Client: The target is a nonstructural protein from unclassified Microviridae, with this sequence: MKHVVCAVRDSAMGAYMRPFFVPSTGMAVRSFSDEVNRKGEDNAIASHPEDYEIWHVADFDDVSGAFVSPDVGCVRLARAKDLVKEAL

The starting nanobody is: QVQLQESGGGLVQAGGSLRLSCAASERTFRIYNLGWFRQAPGREREFLAQITFDGGATYYAESVKDRTTISRDNAKNTVYLEMNNLNADDTGIYFCAAWTIFGGPKASSAYYWGQGTQVTVSS

Computed backbone of the complex, before any changes:
């Protein structure tokens, strides 16, 4: 079974933050969108949405124990700035 | 739409135990970290416990860690809080909360909240 691995990319640093497993790329984007629009403290993504992106970086095969790159390389799923919603 | 719904509150005797349930929507249960806060009258919400969406880690407030267990049931999309040896200071409204995988366990970082369930500990 293959497990989806995503990471947030900080484009200001030019680096990927610590990767994490998610059930799907769609769910990763949804969770990232919710964080972009979360009101509250300690939210660098919401404070600087121009600097953050969510990426699909690998799949983990739980039979072989291998991390495998997506066929086309890492895939940018969304940019935080494109997910910001107008507040009411 | 309700994303989180608590149940299992009520009147409990001092020295007794509680077991609260938080039913989550399927989407919330699969990708959000889930946990519990409580709020006594006139006080701020207090973090109690969190379990990660994949069940890989649990976190507890230091003040309750020795008598508290958080767990999840993937078949029912439900998270449980068990707390033993209750006393009057445990009286309050208990809230289920959900964090994105990017947020920490602070109340200011929670994305969804339940309505709360009252727990009253009698002497």
């Amino acid at each position: 079974m293959k497990h989806v691995v995503c990471a947030v990319r900080d484009s200001a640093m030019g680096a990927y933050m610590r990767p994490f497993f998610v059930p799907s790329t769609g769910m990763a984007v949804r969770s990232f969108s919710d964080e972009v629009n979360r009101k509250g403290e300690d939210n660098a993504i919401a404070s600087h949405p121009e600097d953050y992106e969510i990426w699909h970086v690998a799949d983990f095969d739980d039979v072989s124990g291998a991390f495998v790159s997506p066929d086309v390389g890492c895939v940018r799923l969304a940019r935080a700035k494109d997910l910001v919603k107008e507040a009411l | 739409q309700v994303q989180l719904q608590e149940s299992g509150g009520g009147l409990v005797q001092a020295g007794g135990s509680l077991r609260l349930s938080c039913a989550a929507s399927e989407r919330t249960f699969r990708i959000y970290n889930l946990g519990w806060f409580r709020q006594a009258p006139g006080r701020e919400r207090e973090f109690l416990a969190q379990i990660t969406f994949d069940g890989g880690a649990t976190y507890y407030a230091e003040s309750v860690k020795d008598r508290t267990t958080i767990s999840r049931d993937n078949a029912k999309n439900t998270v449980y809080l068990e707390m033993n040896n209750l006393n009057a200071d445990d009286t309050g409204i208990y809230f289920c909360a959900a964090w994105t995988i990017f947020g920490g366990p602070k109340a200011s970082s929670a994305y969804y909240w339940g309505q709360g369930t009252q727990v009253t500990v009698s002497s």

Consultant: Every structure and binding outcome here is predicted, and none is measured.

Client: Numbering straight along each chain, binder R30 in CDR1 rests against target P23 and M27. Would R30->Y be an upgrade for binding?

Consultant: No, the prediction is more of a wash. Tyrosine keeps P23 and loses M27, while binder I101 picks up target S31. The changes may offset each other, and the starting design stays.

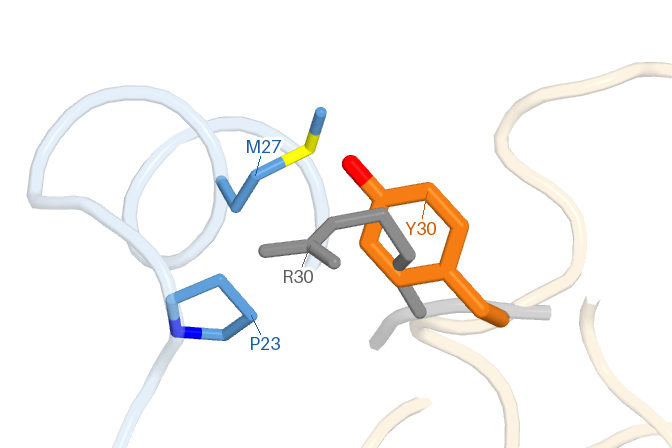
R30->Y beside target P23 and M27, with the old side chain gray, the new one orange and target residues blue. Each close-up shows one of several predicted models, with close polar atoms joined by dashes; only those that persist from model to model count as bonds in the text.

Client: Binder K106 in CDR3 forms a salt bridge with target D42. Could K106->R weaken the interaction?

Consultant: Unlikely; it is predicted to strengthen it. Arginine keeps the positive charge but makes no steady target contact in this model, so the contacts don't explain the gain. This becomes the best design so far, and later variants carry R106 forward.

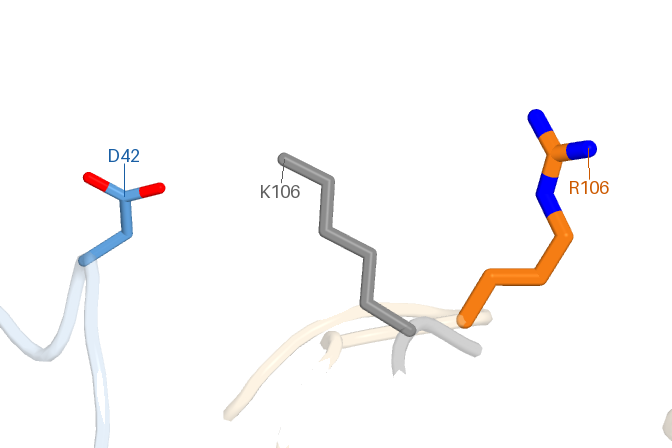
K106->R with target D42.

Client: Binder S109 in CDR3 hydrogen-bonds through its backbone to target R38, and also bonds to the backbone of target K39. Is S109->A beneficial, detrimental or neutral?

Consultant: Detrimental, by prediction. Alanine keeps the R38 bond but loses the one to K39, probably because it lacks serine's hydroxyl. S109 stays.

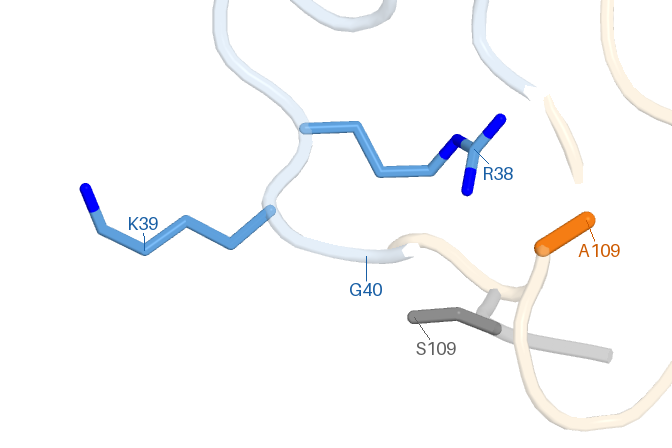
S109->A with target R38, K39 and G40.

Client: Binder F102 sits among target V8, F20, S31, F32, E35 and I54. Binder Y111 lies against target D34 and R38, hydrogen-bonding to D34, and S109 holds the target's R38–K39 stretch. Should F102->Y/S109->R/Y111->F be avoided?

Consultant: Yes, predicted binding drops sharply, and no reliable complex emerges. The variant adds a hydroxyl in a largely nonpolar pocket, puts a positive charge near target R38 and K39, and removes the hydroxyl available to D34. Any of these could be responsible.

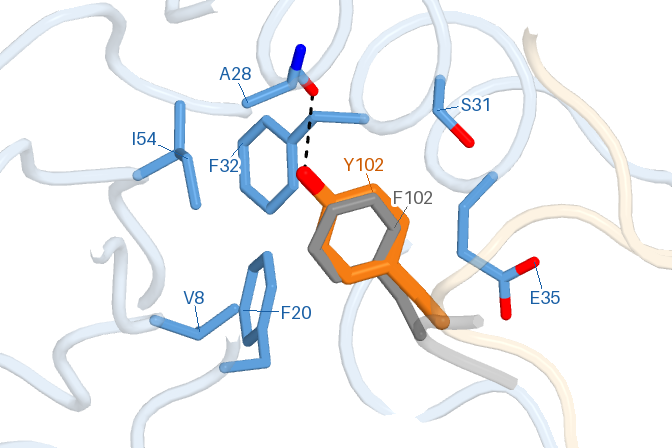
F102->Y with target residues including V8, F20, F32 and I54.

Client: Binder I31 in CDR1 touches target V22, P23, M27 and S31. Binder T100 lies against target D34 and E35, hydrogen-bonding to E35, and Y111 meets D34 and R38. Would I31->D/T100->N/Y111->N give a stronger or weaker binder?

Consultant: Much weaker, the prediction says, with no dependable placement on the target. Three contact residues become more polar at once, so this variant alone can't show which mutation matters.

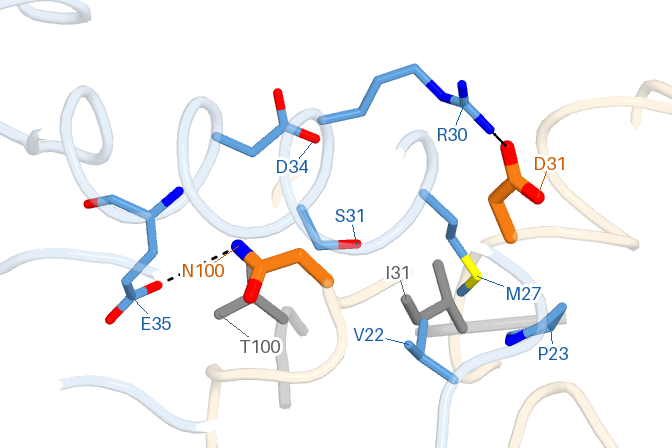
I31->D and T100->N with target residues including M27, R30, D34 and E35.

Client: Binder A110 in CDR3 only grazes target R38. How would A110->V change engagement with the target?

Consultant: It weakens predicted engagement. Valine still only grazes R38, and binder I101 gains a backbone hydrogen bond to target S31, so the contacts don't account for the loss. A branched side chain may suit this part of the loop less well.

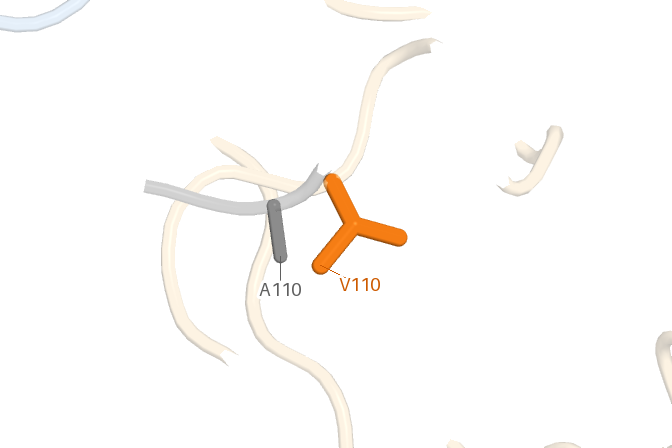
A110->V, with no target residue close enough to be drawn.

Client: Binder F53 in CDR2 just brushes target F21. Suppose someone swaps in F53->L. Is that an upgrade?

Consultant: No, a large predicted downgrade, leaving the binding position uncertain. So light a contact hardly explains that. The aromatic ring may help support the neighbouring binder loops.

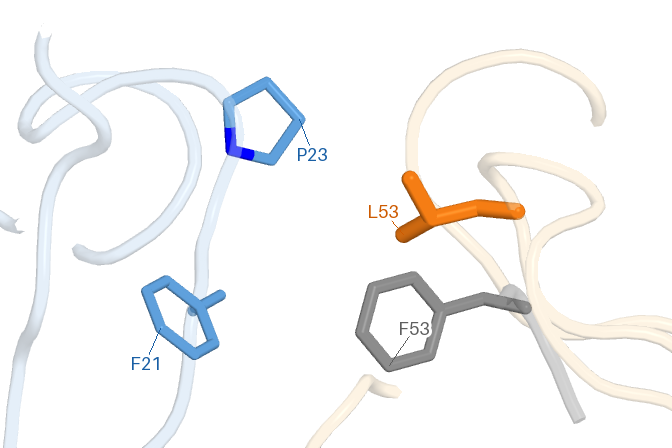
F53->L with target F21 and P23.

Client: Binder Y32 in CDR1 rests on target S31 and hydrogen-bonds to D34. Could Y32->G weaken the interaction?

Consultant: Yes, it likely weakens it greatly, and the model finds no convincing fit. Glycine removes both the ring and the hydroxyl, which probably costs CDR1 a hold on the target's helix. It may also loosen the loop.

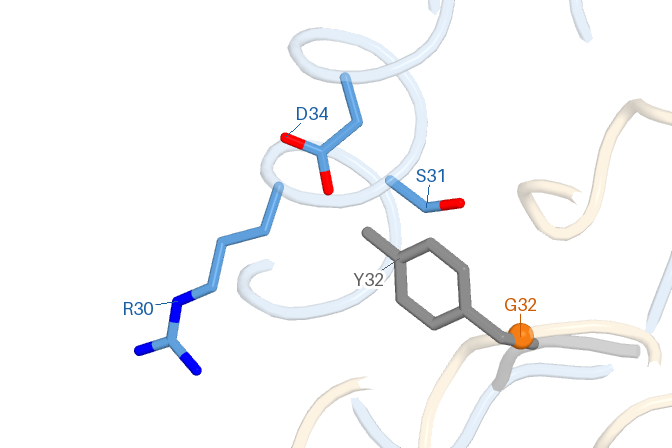
Y32->G with target R30, S31 and D34.

Client: Binder I31 covers the target patch around P23 and M27, R106 has no steady partner, and Y111 bonds to target D34. Which label fits I31->M/R106->K/Y111->F: beneficial, detrimental or neutral?

Consultant: Strongly detrimental in the prediction, with no trustworthy arrangement of the pair. The variant undoes the earlier gain at 106, changes the shape at 31 and removes the hydroxyl at 111. Their shares of the loss can't be separated.

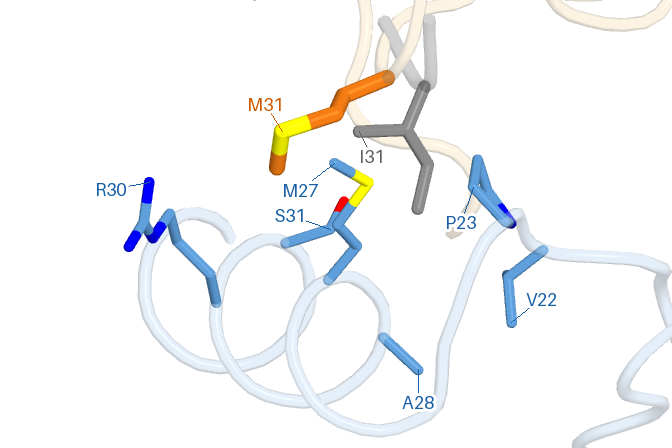
I31->M with target residues including V22, P23, M27 and S31.

Client: Binder G103 in CDR3 makes only glancing contact with target E35 and R38. Should G103->K be avoided?

Consultant: Yes, modelled binding falls steeply, and the nanobody has no clear place on the target. Lysine might seem a partner for E35, but R38 is close too. There may be little room beside binder F102, or the loop may need a backbone shape that glycine allows.

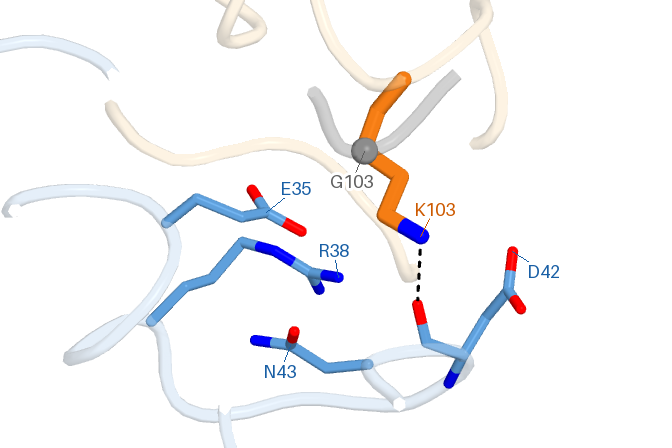
G103->K with target E35, R38, D42 and N43.

Client: Binder R27 in CDR1 lies against target R30, positive beside positive. Binder Y32 meets target S31 and D34, and A110 skims R38. Would you call R27->Y/Y32->I/A110->Y a stronger or weaker binder?

Consultant: Far weaker, as predicted, and its docking is unresolved. Mutations at 32 and 110 have each hurt alone, so losing the D34 bond and enlarging residue 110 are both plausible causes. The effect of tyrosine at 27 stays unknown.

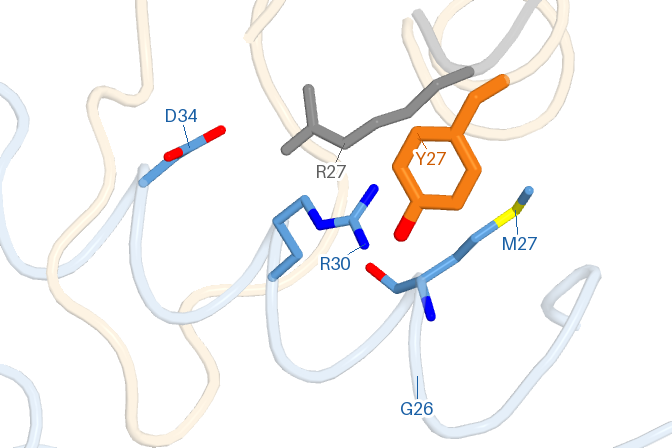
R27->Y with target G26, M27, R30 and D34, the variant laid onto the earlier design's pose.

Client: How would R27->L alone change engagement, given that binder R27 sits by the like charge of target R30?

Consultant: It is expected to weaken engagement. Leucine makes no lasting contact, and the interface shifts. Binder I31 gains target R30 but loses V22, and binder I101 gains packing and a backbone bond with target S31. Binder R30 loses target P23, and binder S109 loses its bond to target R38. R27 may help position the nanobody despite the nearby charge, so it stays.

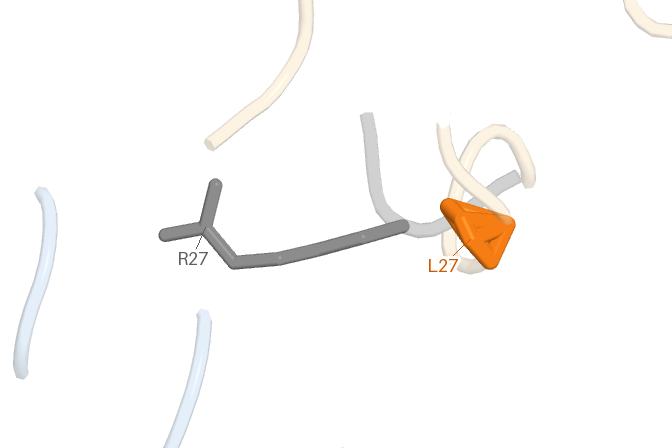
R27->L, with the old binder laid onto the new pose and no target residue close enough to be drawn.

Client: Binder T100 presses against target D34 and E35 and hydrogen-bonds to E35. Would T100->N by itself be an upgrade?

Consultant: No, a major predicted downgrade, with no credible bound structure. Asparagine can hydrogen-bond too, but its reach and shape differ, and threonine's hydroxyl and methyl probably fit this spot closely. This mutation could by itself explain the loss with I31->D/T100->N/Y111->N.

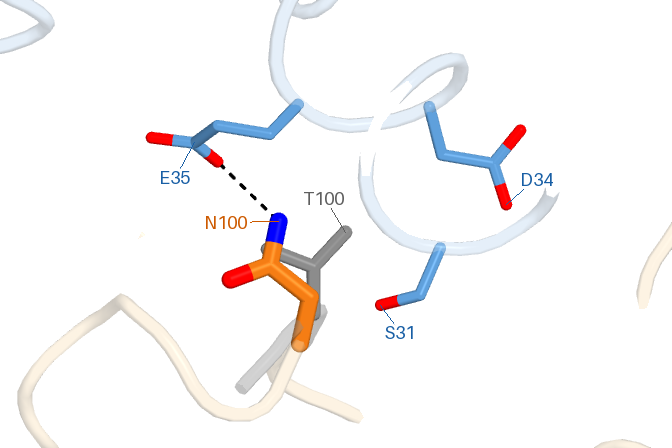
T100->N with target S31, D34 and E35.

Client: Binder R30 contacts target P23 and M27, binder F53 brushes target F21, and binder G103 is near target E35 and R38. Could R30->S/F53->I/G103->D weaken the interaction?

Consultant: Yes, it likely weakens it severely, and the model can't place the nanobody with confidence. Losing the ring at 53 and adding a side chain at 103 echo earlier losses, and aspartate might also be repelled by E35. No single mutation can take the blame.

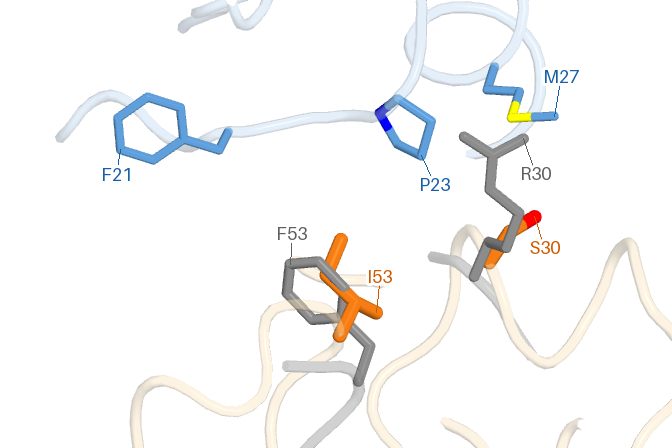
R30->S and F53->I with target F21, P23 and M27.

Client: Binder Y32 and Y111 both hydrogen-bond to target D34, and F102 fills the pocket lined by target V8, F20, F32 and I54. Beneficial, detrimental or neutral for Y32->D/F102->L/Y111->I?

Consultant: Heavily detrimental in the model, which gives no reliable complex. Three aromatic rings go together, along with both hydroxyls serving D34, and a negative charge arrives near that aspartate. Each could contribute.

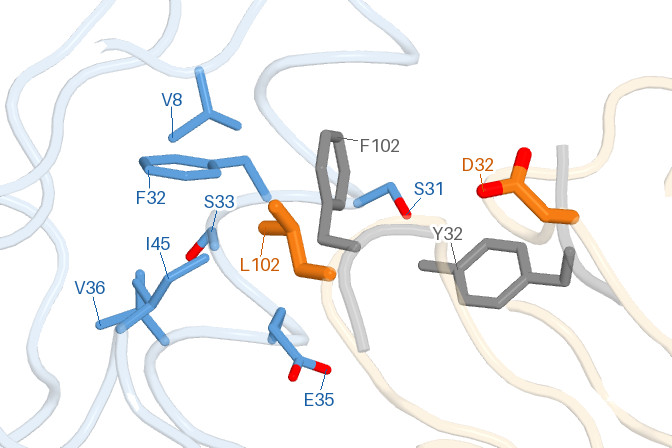
F102->L and Y32->D with target residues including V8, S31, F32 and E35, the variant laid onto the earlier design's pose.

Client: Binder F102 occupies that same pocket, S108 lightly touches target E41, and S109 bonds to target R38 and K39. Should F102->M/S108->T/S109->G be avoided?

Consultant: Yes, computed binding drops a long way, with no settled orientation. Flexible methionine may fill the pocket less well than a flat ring, and glycine lacks the hydroxyl that alanine also lacks at 109. These remain guesses with three mutations at once.

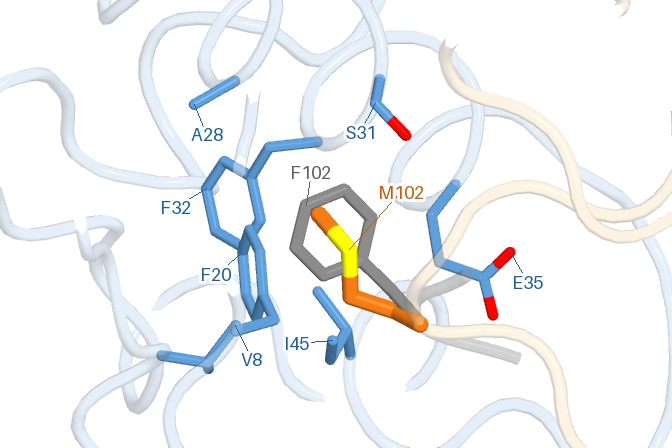
F102->M with target residues including V8, F20, F32 and E35.

Client: Binder I31 lies on target V22, P23, M27 and S31. Does I31->L make a stronger or weaker binder?

Consultant: A far weaker one, by prediction, with no well-defined binding mode. Leucine is about as large and greasy as isoleucine but branches farther from the backbone. Hydrophobicity alone is apparently not enough here, and shape may matter.

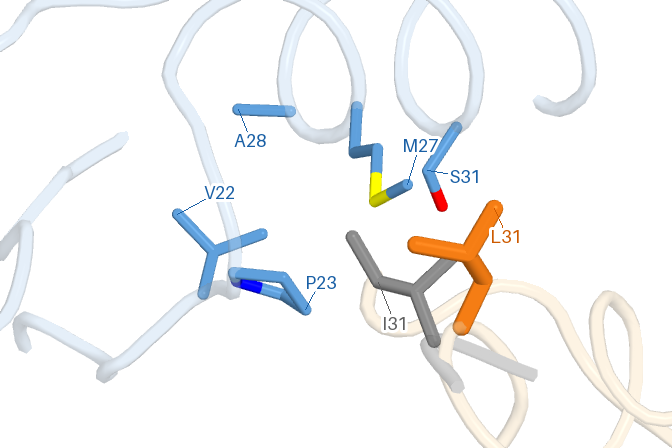
I31->L with target residues including V22, P23, M27 and S31.

Client: Binder T28 in CDR1 has no steady target contact, I31 sits on that same patch, and Y111 meets target D34 and R38, bonding to D34. How would T28->I/I31->D/Y111->H change engagement?

Consultant: It greatly strengthens predicted engagement. Binder D31 keeps target M27, gives up V22, P23 and S31, and forms a salt bridge with target R30. H111 still rests on D34 and R38 without the hydrogen bond, and I28 has no steady contact.

Elsewhere, binder F53 now packs against target P23, and Y32 against D34. Binder R27 no longer crowds target R30, though binder R30 leaves P23 and M27 and approaches that like charge instead.

The salt bridge is an appealing explanation, since it gives the target's arginine an opposite charge, but none of these mutations is isolated. D31 also appears in an earlier losing variant, where T100->N may have masked any benefit. This is now the best design so far, and all three mutations carry forward.

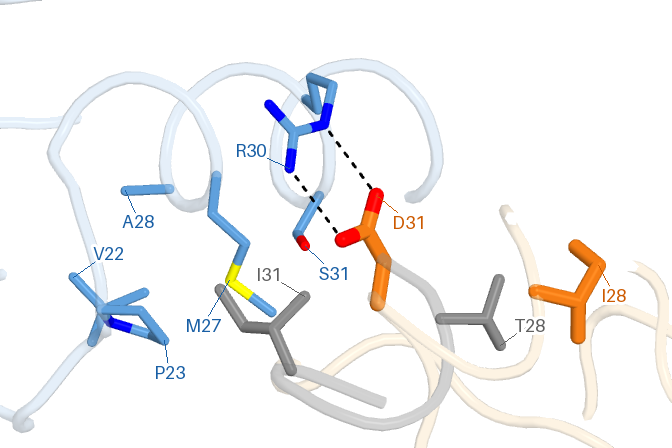
I31->D and T28->I with target residues including P23, M27, R30 and S31.

Client: In that design, binder F102 fills its pocket, R106 forms a salt bridge with target D42, and H111 lies against target D34 and R38. Would F102->L/R106->P/H111->D be an upgrade?

Consultant: No, a steep predicted downgrade, without a believable complex. Leucine offers the pocket less surface, proline removes the salt bridge and constrains the loop, and aspartate puts a negative charge by D34. Any or all could matter.

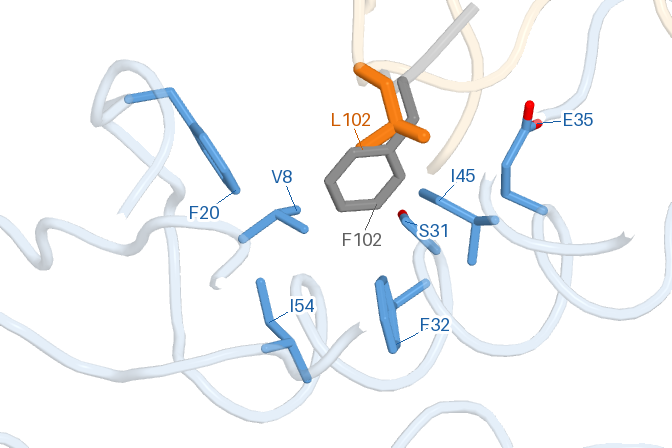
F102->L with target residues including V8, F20, F32 and I54, the variant laid onto the earlier design's pose.

Client: Which design is best overall?

Consultant: The one carrying T28->I/I31->D/K106->R/Y111->H. It is predicted to bind far better than the start, with moderate confidence in its interface. Its sequence is: QVQLQESGGGLVQAGGSLRLSCAASERIFRDYNLGWFRQAPGREREFLAQITFDGGATYYAESVKDRTTISRDNAKNTVYLEMNNLNADDTGIYFCAAWTIFGGPRASSAHYWGQGTQVTVSS

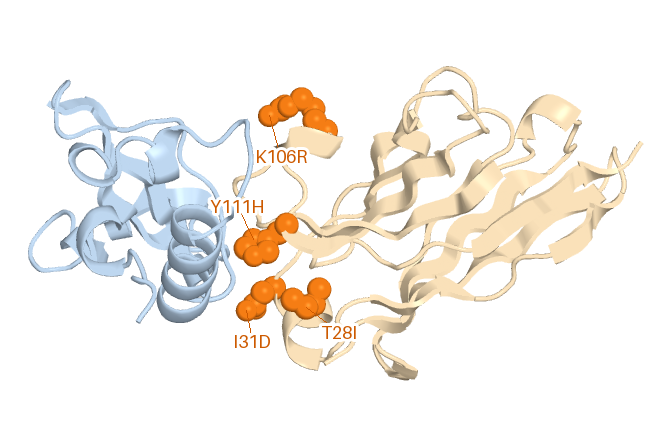
The whole final complex, with the target pale blue, the binder pale orange and side chains that differ from the start as orange spheres.

Client: What does this target want from a binder?

Consultant: The predictions favor a CDR3 that sets an aromatic ring, F102, against target V8, F20, F32 and I54, with binder I101 alongside on target F20 and S31. Every variant replacing F102 fares badly, though each has other mutations too.

Along the target's helix, they favor binder T100 bonding to E35, Y32 bonding to D34, and R27, which forms a salt bridge with D34 in the final model. A ring at binder 111 covers target D34 and R38. The best design has histidine there, and aspartate at 31 facing target R30, though neither is tested alone. Binder F53 covers target P23 and M27.

At the target's R38–D42 loop, they favor arginine at binder 106 and serine at 109. In the final model, R106 and S108 both engage D42, while the backbones of S108 and S109 bond to R38.

The predictions argue against stripping the rings from binder 32 or 53, enlarging G103 or A110, and replacing R27 with leucine. They also warn against trusting a swap because it looks mild, since T100->N, I31->L and F53->L each bring a large predicted loss on their own.